User: The target is an AraC effector-binding domain-containing protein from Vagococcus, possibly just one domain of it.

Target sequence: MKELTQKEKCIKGLKIRTDNQSINEIIGLWQKVPEMELSGEIFAVYSNYESDHTGKYDLLIGNSESTEENQVIINKGKYLVFELPSALPEKIGEVWQKIWSDESIYEKRLFTTDFEHYLTDGSGKIYLAIK

Starting minibinder, 94 residues: SVKEEANKEFNAIKDKLLAKVKKLAEEGKLSYKEFVLLARIAYLKIQQLYQNAINRNPEDELVAFLKSPEFKKKQKKVVDEIKDFVKGYLESKQ

Predicted complex (target, then binder):
């Protein structure tokens, strides 16, 4: 994992308000993604946190080229970046488990905008906004 | 432990379904991006099935429930939903 400064980026897509316990809502959103026919990279953006990762948040899935009405602004700032050779669901989940279990990461997190970045070669990255 | 047995059941079904989606990608029917997306949807549906079983059953009854005809019927329904979703997606591309 490494630290990067990220420029502000607008992502357009489909958005829901949910939480980590509402798996059916998250499934419903992901099921619509193939129908969106997104060209290029895909972003899953977590924002508008009620509190921390245990509370409610907005989840938007899309990219910068989407024609969907909803949008989210990935905040400018410092990010902790986790790189994955393969964005398979269990690999993404393993990284999140490490993030949630690591107190030193928790203390650094801003809970402003965090995102999963799905690249066209099938690799992935997880970005956490940090102080 | 009961939790380990539930995870073993979850992983067995997950691996079988993900292998079927991977085979479609290897046959050239799915791009790698499409494979990752469909695999994620399948994974989440299986996860929901097992999380519901865990949440709705006392710990000392969970393993027996996971082996019951009732749960096997729910499992088949979820597997069929995943297959129908994949089939519908492939048809929509044509």
């Amino acid at each position: 994992m490494k630290e990067l400064t990220q420029k502000e980026k607008c992502i357009k897509g489909l958005k829901i308000r949910t939480d980590n316990q509402s798996i059916n809502e998250i499934i419903g959103l992901w099921q619509k993604v193939p129908e969106m026919e997104l060209s290029g990279e895909i972003f899953a953006v977590y924002s508008n946190y009620e509190s921390d990762h245990t509370g409610k948040y907005d989840l938007l899935i899309g990219n910068s080229e989407s024609t969907e009405e909803n949008q989210v602004i990935i905040n400018k700032g410092k990010y902790l970046v986790f790189e994955l050779p393969s964005a398979l669901p269990e690999k993404i989940g393993e990284v999140w488990q490490k993030i949630w279990s690591d107190e030193s990461i928790y203390e650094k997190r801003l809970f402003t905008t965090d995102f999963e970045h799905y690249l066209t070669d099938g690799s992935g990255k997880i970005y956490l906004a940090i102080k | 432990s009961v939790k380990e047995e539930a995870n073993k059941e979850f992983n067995a079904i997950k691996d079988k379904l993900l292998a079927k989606v991977k085979k479609l990608a290897e046959e050239g029917k799915l791009s790698y991006k499409e494979f990752v997306l469909l695999a994620r949807i399948a994974y989440l549906k299986i996860q929901q099935l097992y999380q519901n079983a865990i949440n709705r059953n006392p710990e000392d009854e969970l393993v027996a429930f996971l082996k019951s005809p009732e749960f096997k019927k729910k499992q088949k329904k979820v597997v069929d939903e995943i297959k129908d979703f994949v089939k519908g997606y492939l048809e929509s591309k044509q």

What is the site like?

Expert: It includes a largely helical stretch bearing target I23, I27, W30, Q31 and P34, a patch around L88, P89 and E90, and the strand residues E116 and Y118. Binder helix 2 lies across it, with some contacts from helices 1 and 4. All structures and outcomes here are computed, and would need confirming by experiment.

User: What is the expected effect of A39W/R40V/L44A/F85Q on binding?

Expert: It is expected to diminish binding greatly, and the variant has no reliable pose. In the parent sequence, meaning the best design so far, R40 forms a salt bridge with target E116 and L44 rests on target I27 and W30. Binder F85 meets target Q31, while A39 only grazes target P89. The loss cannot be assigned to any single edit.

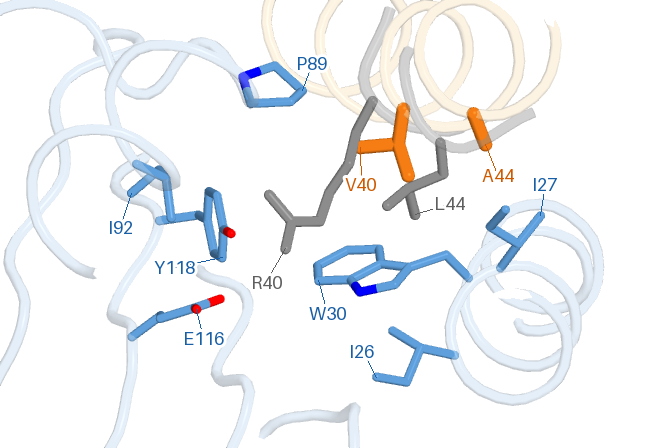
R40V and L44A near target I27, W30, E116 and Y118, with old side chains gray, new ones orange and target residues blue. The close-ups each come from a single predicted structure, whose polar contacts are dashed; the description keeps to bonds found in a majority of the models.

User: Does I41S hurt binding?

Expert: Yes, predicted binding suffers. Binder I41, on helix 2, sits against target W30, Q31 and P34, and with serine the binder cannot be placed confidently. A small polar side chain probably covers this patch poorly.

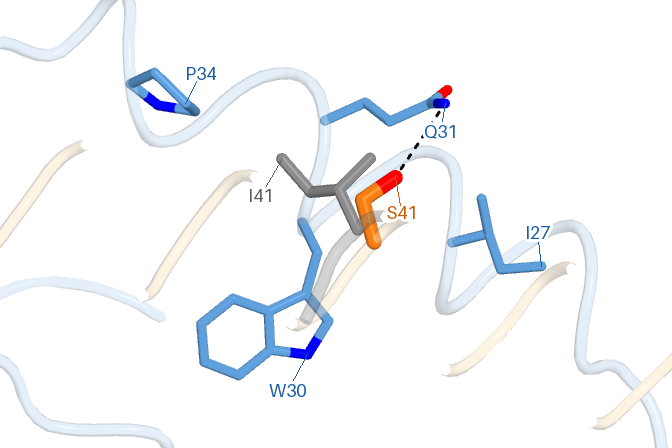
I41S beside target W30, Q31 and P34.

User: How should Q48T rank against the parent sequence?

Expert: Below it in predicted binding. Binder Q48, further along helix 2, reaches target I23, N24 and I27. Threonine keeps only I23, perhaps because it is shorter, and binder Q51 loses its own contact with that residue.

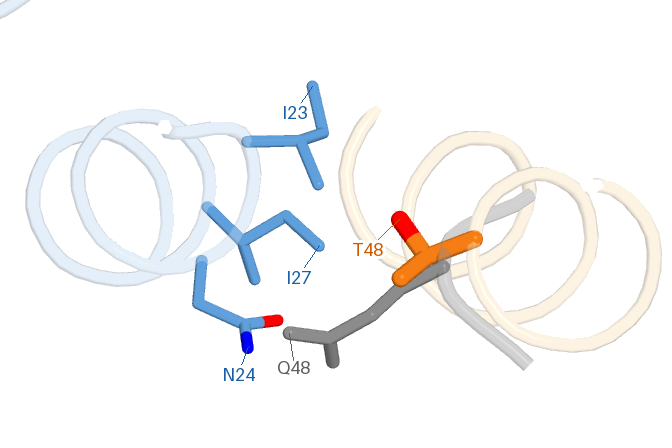
Q48T with target I23, N24 and I27.

User: What should Y32E do to binding?

Expert: It is expected to enhance binding, and this variant becomes the parent sequence. On helix 2, Y32 hydrogen-bonds to target S86 and lies against D121 and G122. Glutamate keeps only D121, while binder V36 gains target G122 and binder Q51 loses target I23. These contacts do not readily explain the gain.

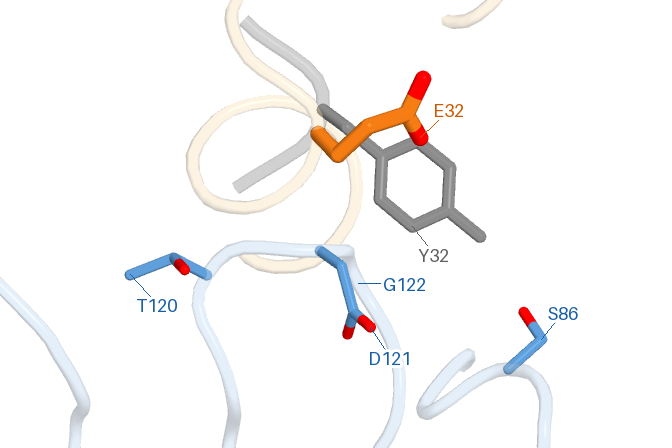
Y32E near target S86, D121 and G122.

User: Is I41R harmful to binding?

Expert: Yes, predicted binding suffers badly, and no dependable pose emerges. Arginine likely brings too much length and charge to the spot where isoleucine fits against target W30, Q31 and P34.

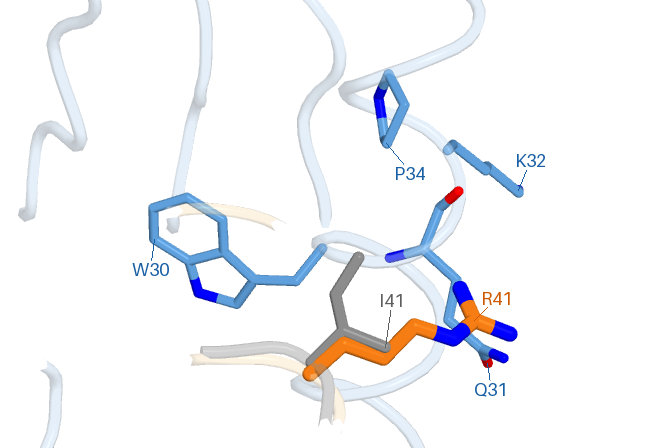
I41R laid onto the earlier design's pose, near target W30, Q31, K32 and P34.

User: Where does Q48T rank now that the parent sequence carries Y32E?

Expert: Below the parent sequence again, by prediction. Here binder Q48 touches target I23 and I27 and hydrogen-bonds to N24. Threonine retains both isoleucines but loses that bond, and binder R40 loses target P89. Both comparisons suggest that glutamine's reach toward target N24 is useful.

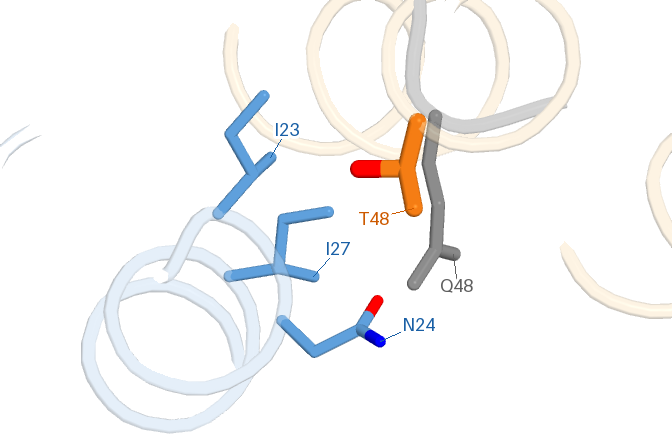
Q48T alongside target I23, N24 and I27.

User: What effect is expected from F85N?

Expert: Binding is expected to weaken. Binder F85 reaches from helix 4 to target Q31 and P34, whereas asparagine makes no lasting target contact. The larger, nonpolar ring probably helps cover this part of the site.

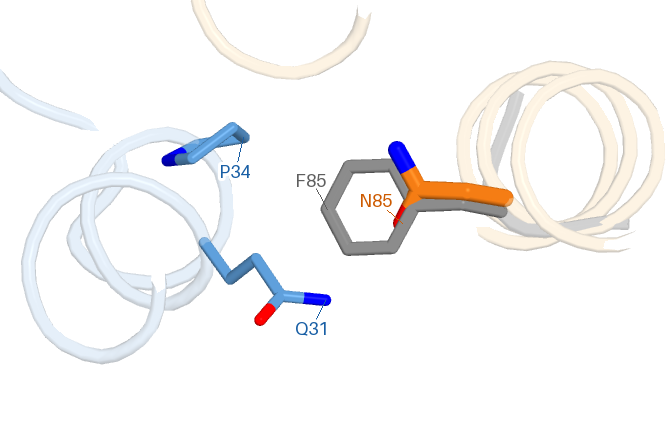
F85N with target Q31 and P34.

User: Does R40F hurt binding?

Expert: Yes, predicted binding falls sharply. In the parent sequence, R40 lies against target W30 and P89 and hydrogen-bonds to Y118. Phenylalanine leaves the pose uncertain, plausibly because a rigid, uncharged ring is a poor substitute for a flexible chain with a positive tip.

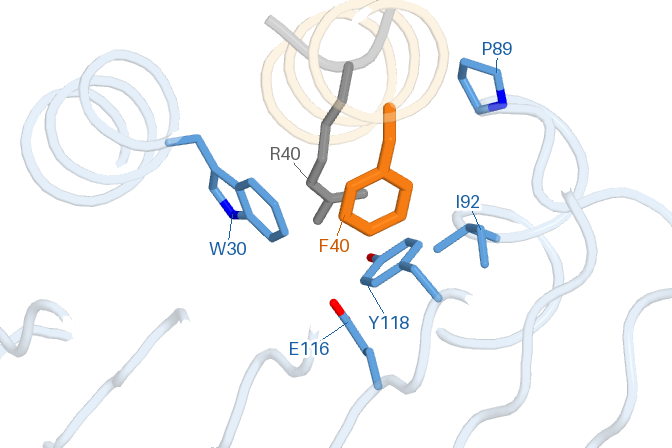
R40F among target W30, P89, E116 and Y118.

User: How does R40H compare with the parent sequence?

Expert: Its predicted binding ranks lower. Histidine still touches target W30, P89 and Y118, but lacks arginine's hydrogen bond to Y118. Being shorter and mostly neutral, it may be less suited to the area near the acidic target E116.

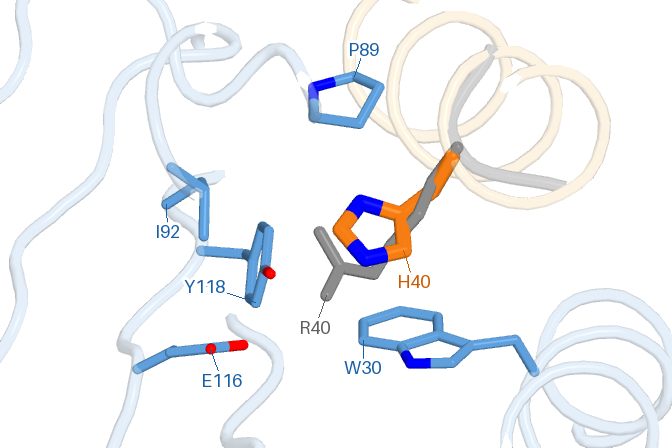
R40H among target W30, P89, E116 and Y118.

User: What is the expected effect of L37F/I41Q/Y43F/L44F?

Expert: Binding is expected to drop steeply, with no trustworthy pose. The edits alter much of helix 2's contact face: L37 against target W30, V33 and P34, I41 beside it, Y43 against target P89 and E90, and L44 against target I27 and W30. Crowding or added polarity around W30 could be responsible, but the effects cannot be separated.

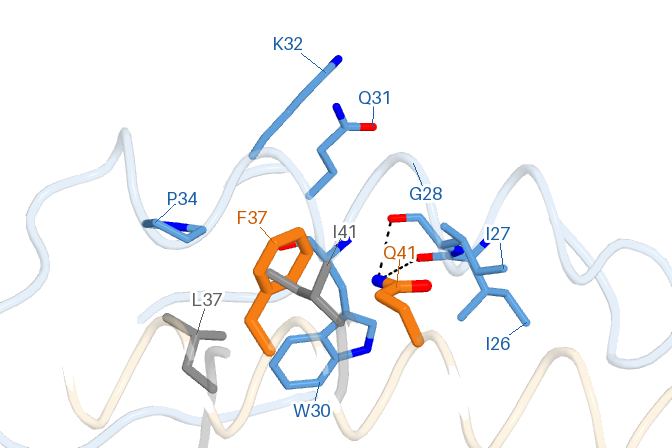
L37F and I41Q near target I27, W30, Q31 and P34.

User: Would I41A impair binding?

Expert: Yes, the predicted loss is large, and the binder has no clear placement. Alanine is nonpolar but probably too small to span target W30, Q31 and P34 as isoleucine does.

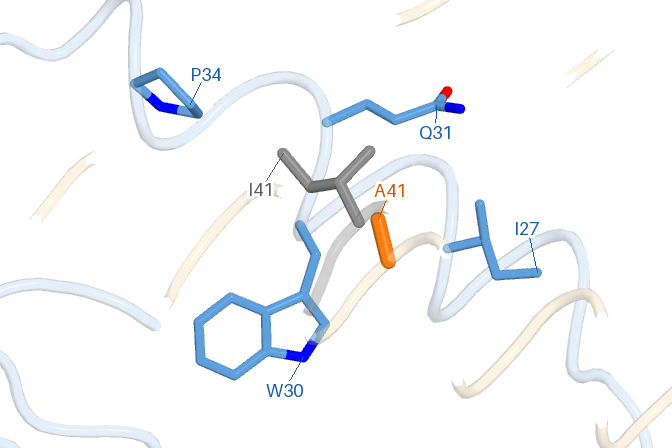
I41A beside target W30, Q31 and P34.

User: Where should K14E rank?

Expert: Below the parent sequence in modelled binding. Binder K14, on helix 1, forms a salt bridge with target E90. Glutamate carries the same charge as E90 and holds no steady contact. New contacts from binder A39 to target P89 and binder L44 to target I26 apparently do not compensate.

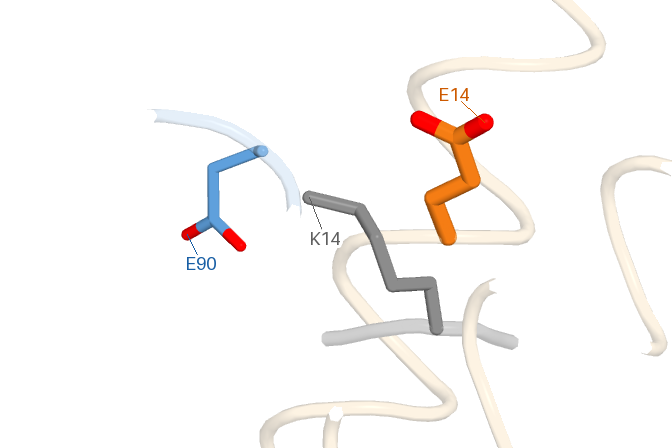
K14E with target E90.

User: What should I41T do to binding?

Expert: It is expected to diminish binding greatly. Threonine keeps target Q31 but loses W30 and P34. It is branched like isoleucine, so branching alone seems insufficient, and the position likely needs nonpolar bulk.

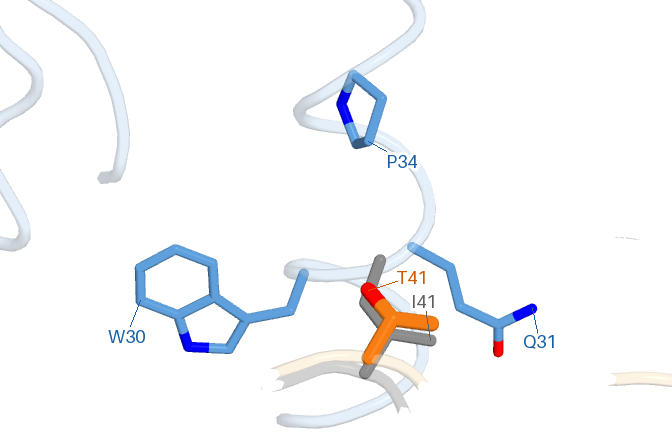
I41T beside target W30, Q31 and P34.

User: Does K33Y/L37K/R40V/L44Y hurt binding?

Expert: Yes, predicted binding suffers severely, and no convincing pose remains. In the parent sequence, K33 on helix 2 hydrogen-bonds to the backbone of target L38 and G40 and touches I42. Binder L37, R40 and L44 all meet target W30. Disturbing both groups may explain the loss, though no edit is isolated.

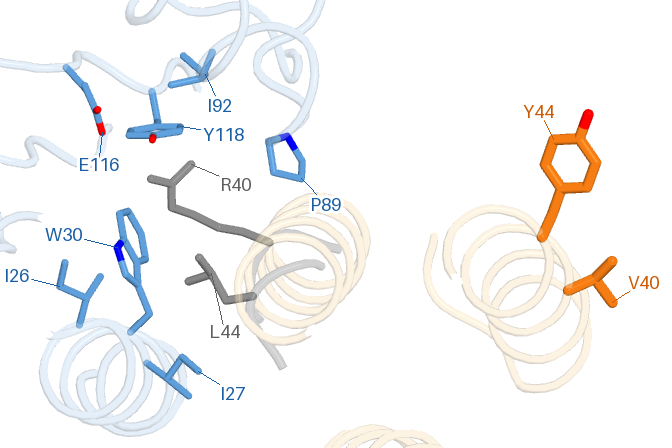
L44Y and R40V laid onto the earlier design's pose, near target I27, W30, E116 and Y118.

User: How should L44A alone be ranked?

Expert: Far below the parent sequence in predicted binding, with an unresolved pose. Leucine covers target I27 and W30, and a methyl group probably cannot fill that hydrophobic space.

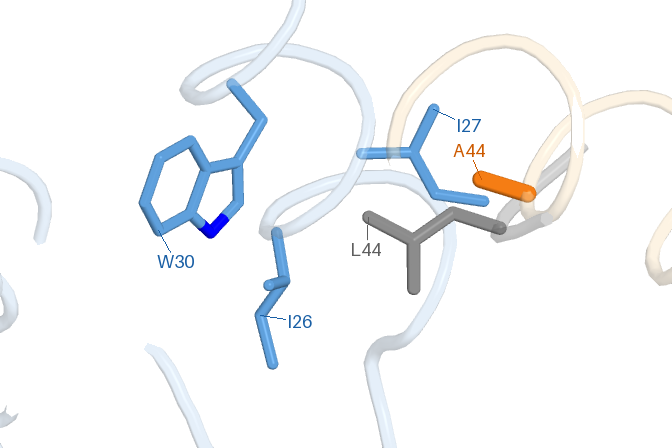
L44A with target I26, I27 and W30.

User: What effect is expected from R40E?

Expert: Much weaker binding is expected, and the binder cannot be positioned reliably. The arginine that meets target W30, P89 and Y118 gives way to a negative side chain, which target E116 may repel.

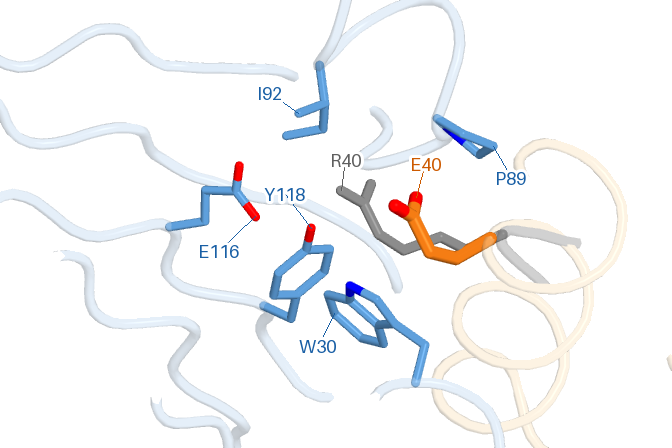
R40E among target W30, P89, E116 and Y118.

User: Does R40K hurt binding?

Expert: No, it is predicted to help, and it joins Y32E in the parent sequence. Lysine keeps target W30 but loses P89 and the hydrogen bond to Y118, so the contacts do not explain its advantage. Taken together, the variants here suggest a preference for a flexible, positive side chain.

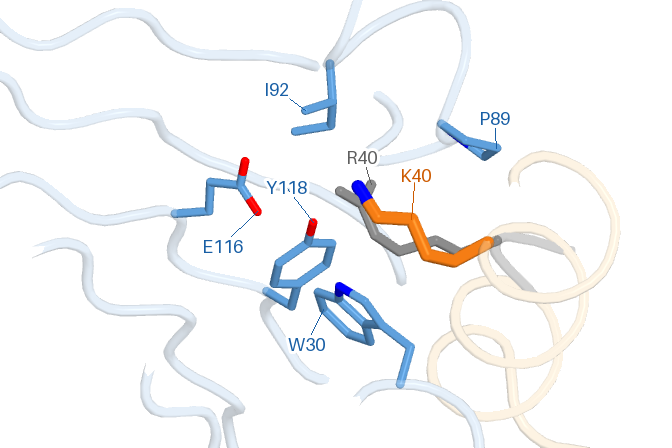
R40K among target W30, P89, E116 and Y118.

User: How should V36I/I41V/V79F/K83A rank against that parent sequence?

Expert: Above it in predicted binding, and all four edits are carried forward. On helix 2, V36I trades target A87 for L88 while keeping Y118, and I41V keeps target W30 and Q31 but gives up P34. On helix 4, V79 and K83 have no stable target contact, whereas F79 brushes target L88 and A83 rests against it.

Elsewhere, binder K40, L44 and K76 gain target P89, I26 and E90, respectively. Target E90 loses its salt bridge with binder K14, but also the nearby like charge of binder D15, and binder K45 leaves target I27. Closer packing around target L88 may contribute, but no single edit can take the credit.

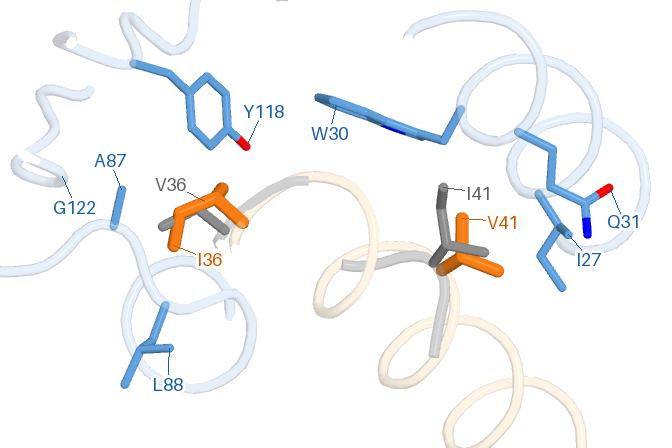
V36I and I41V near target W30, Q31, L88 and Y118.

User: Which design is best overall?

Expert: The one carrying Y32E/V36I/R40K/I41V/V79F/K83A. It is predicted to bind far better than the start, and its interface is modelled with confidence.

Final sequence: SVKEEANKEFNAIKDKLLAKVKKLAEEGKLSEKEFILLAKVAYLKIQQLYQNAINRNPEDELVAFLKSPEFKKKQKKVFDEIADFVKGYLESKQ

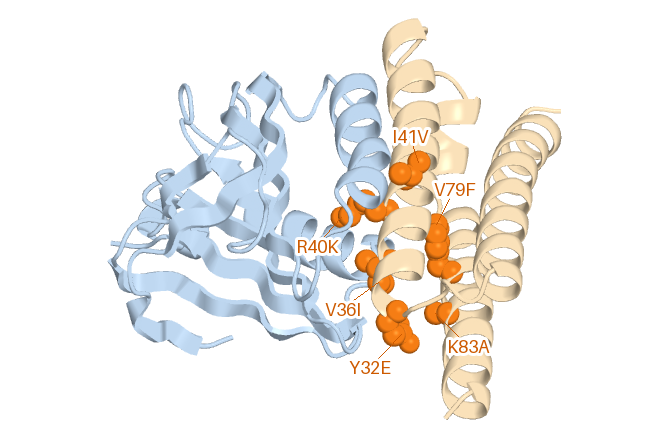
The whole final complex, with the target pale blue, the binder pale orange and side chains that differ from the start as orange spheres.

User: What does this target want from a binder?

Expert: The predictions favor a nonpolar face on helix 2 around target W30: leucine at binder positions 37 and 44, and isoleucine or valine at 41. Valine there is supported only alongside other edits, and position 37 is never varied alone. At binder position 40 they favor a flexible positive side chain, lysine over arginine. In the final model, that lysine touches target W30 and P89 and hydrogen-bonds to Y118.

Around this core, they favor glutamate over tyrosine at binder position 32, glutamine over threonine at 48 and phenylalanine over asparagine at 85. The final model also has binder K33 bonding to the target backbone, and binder F35, I36 and A83 gathered around target L88.

The predictions argue against alanine or polar and charged side chains at binder position 41, alanine at 44, and rings or a negative charge at 40. They also disfavor glutamate at binder position 14 where lysine pairs with target E90.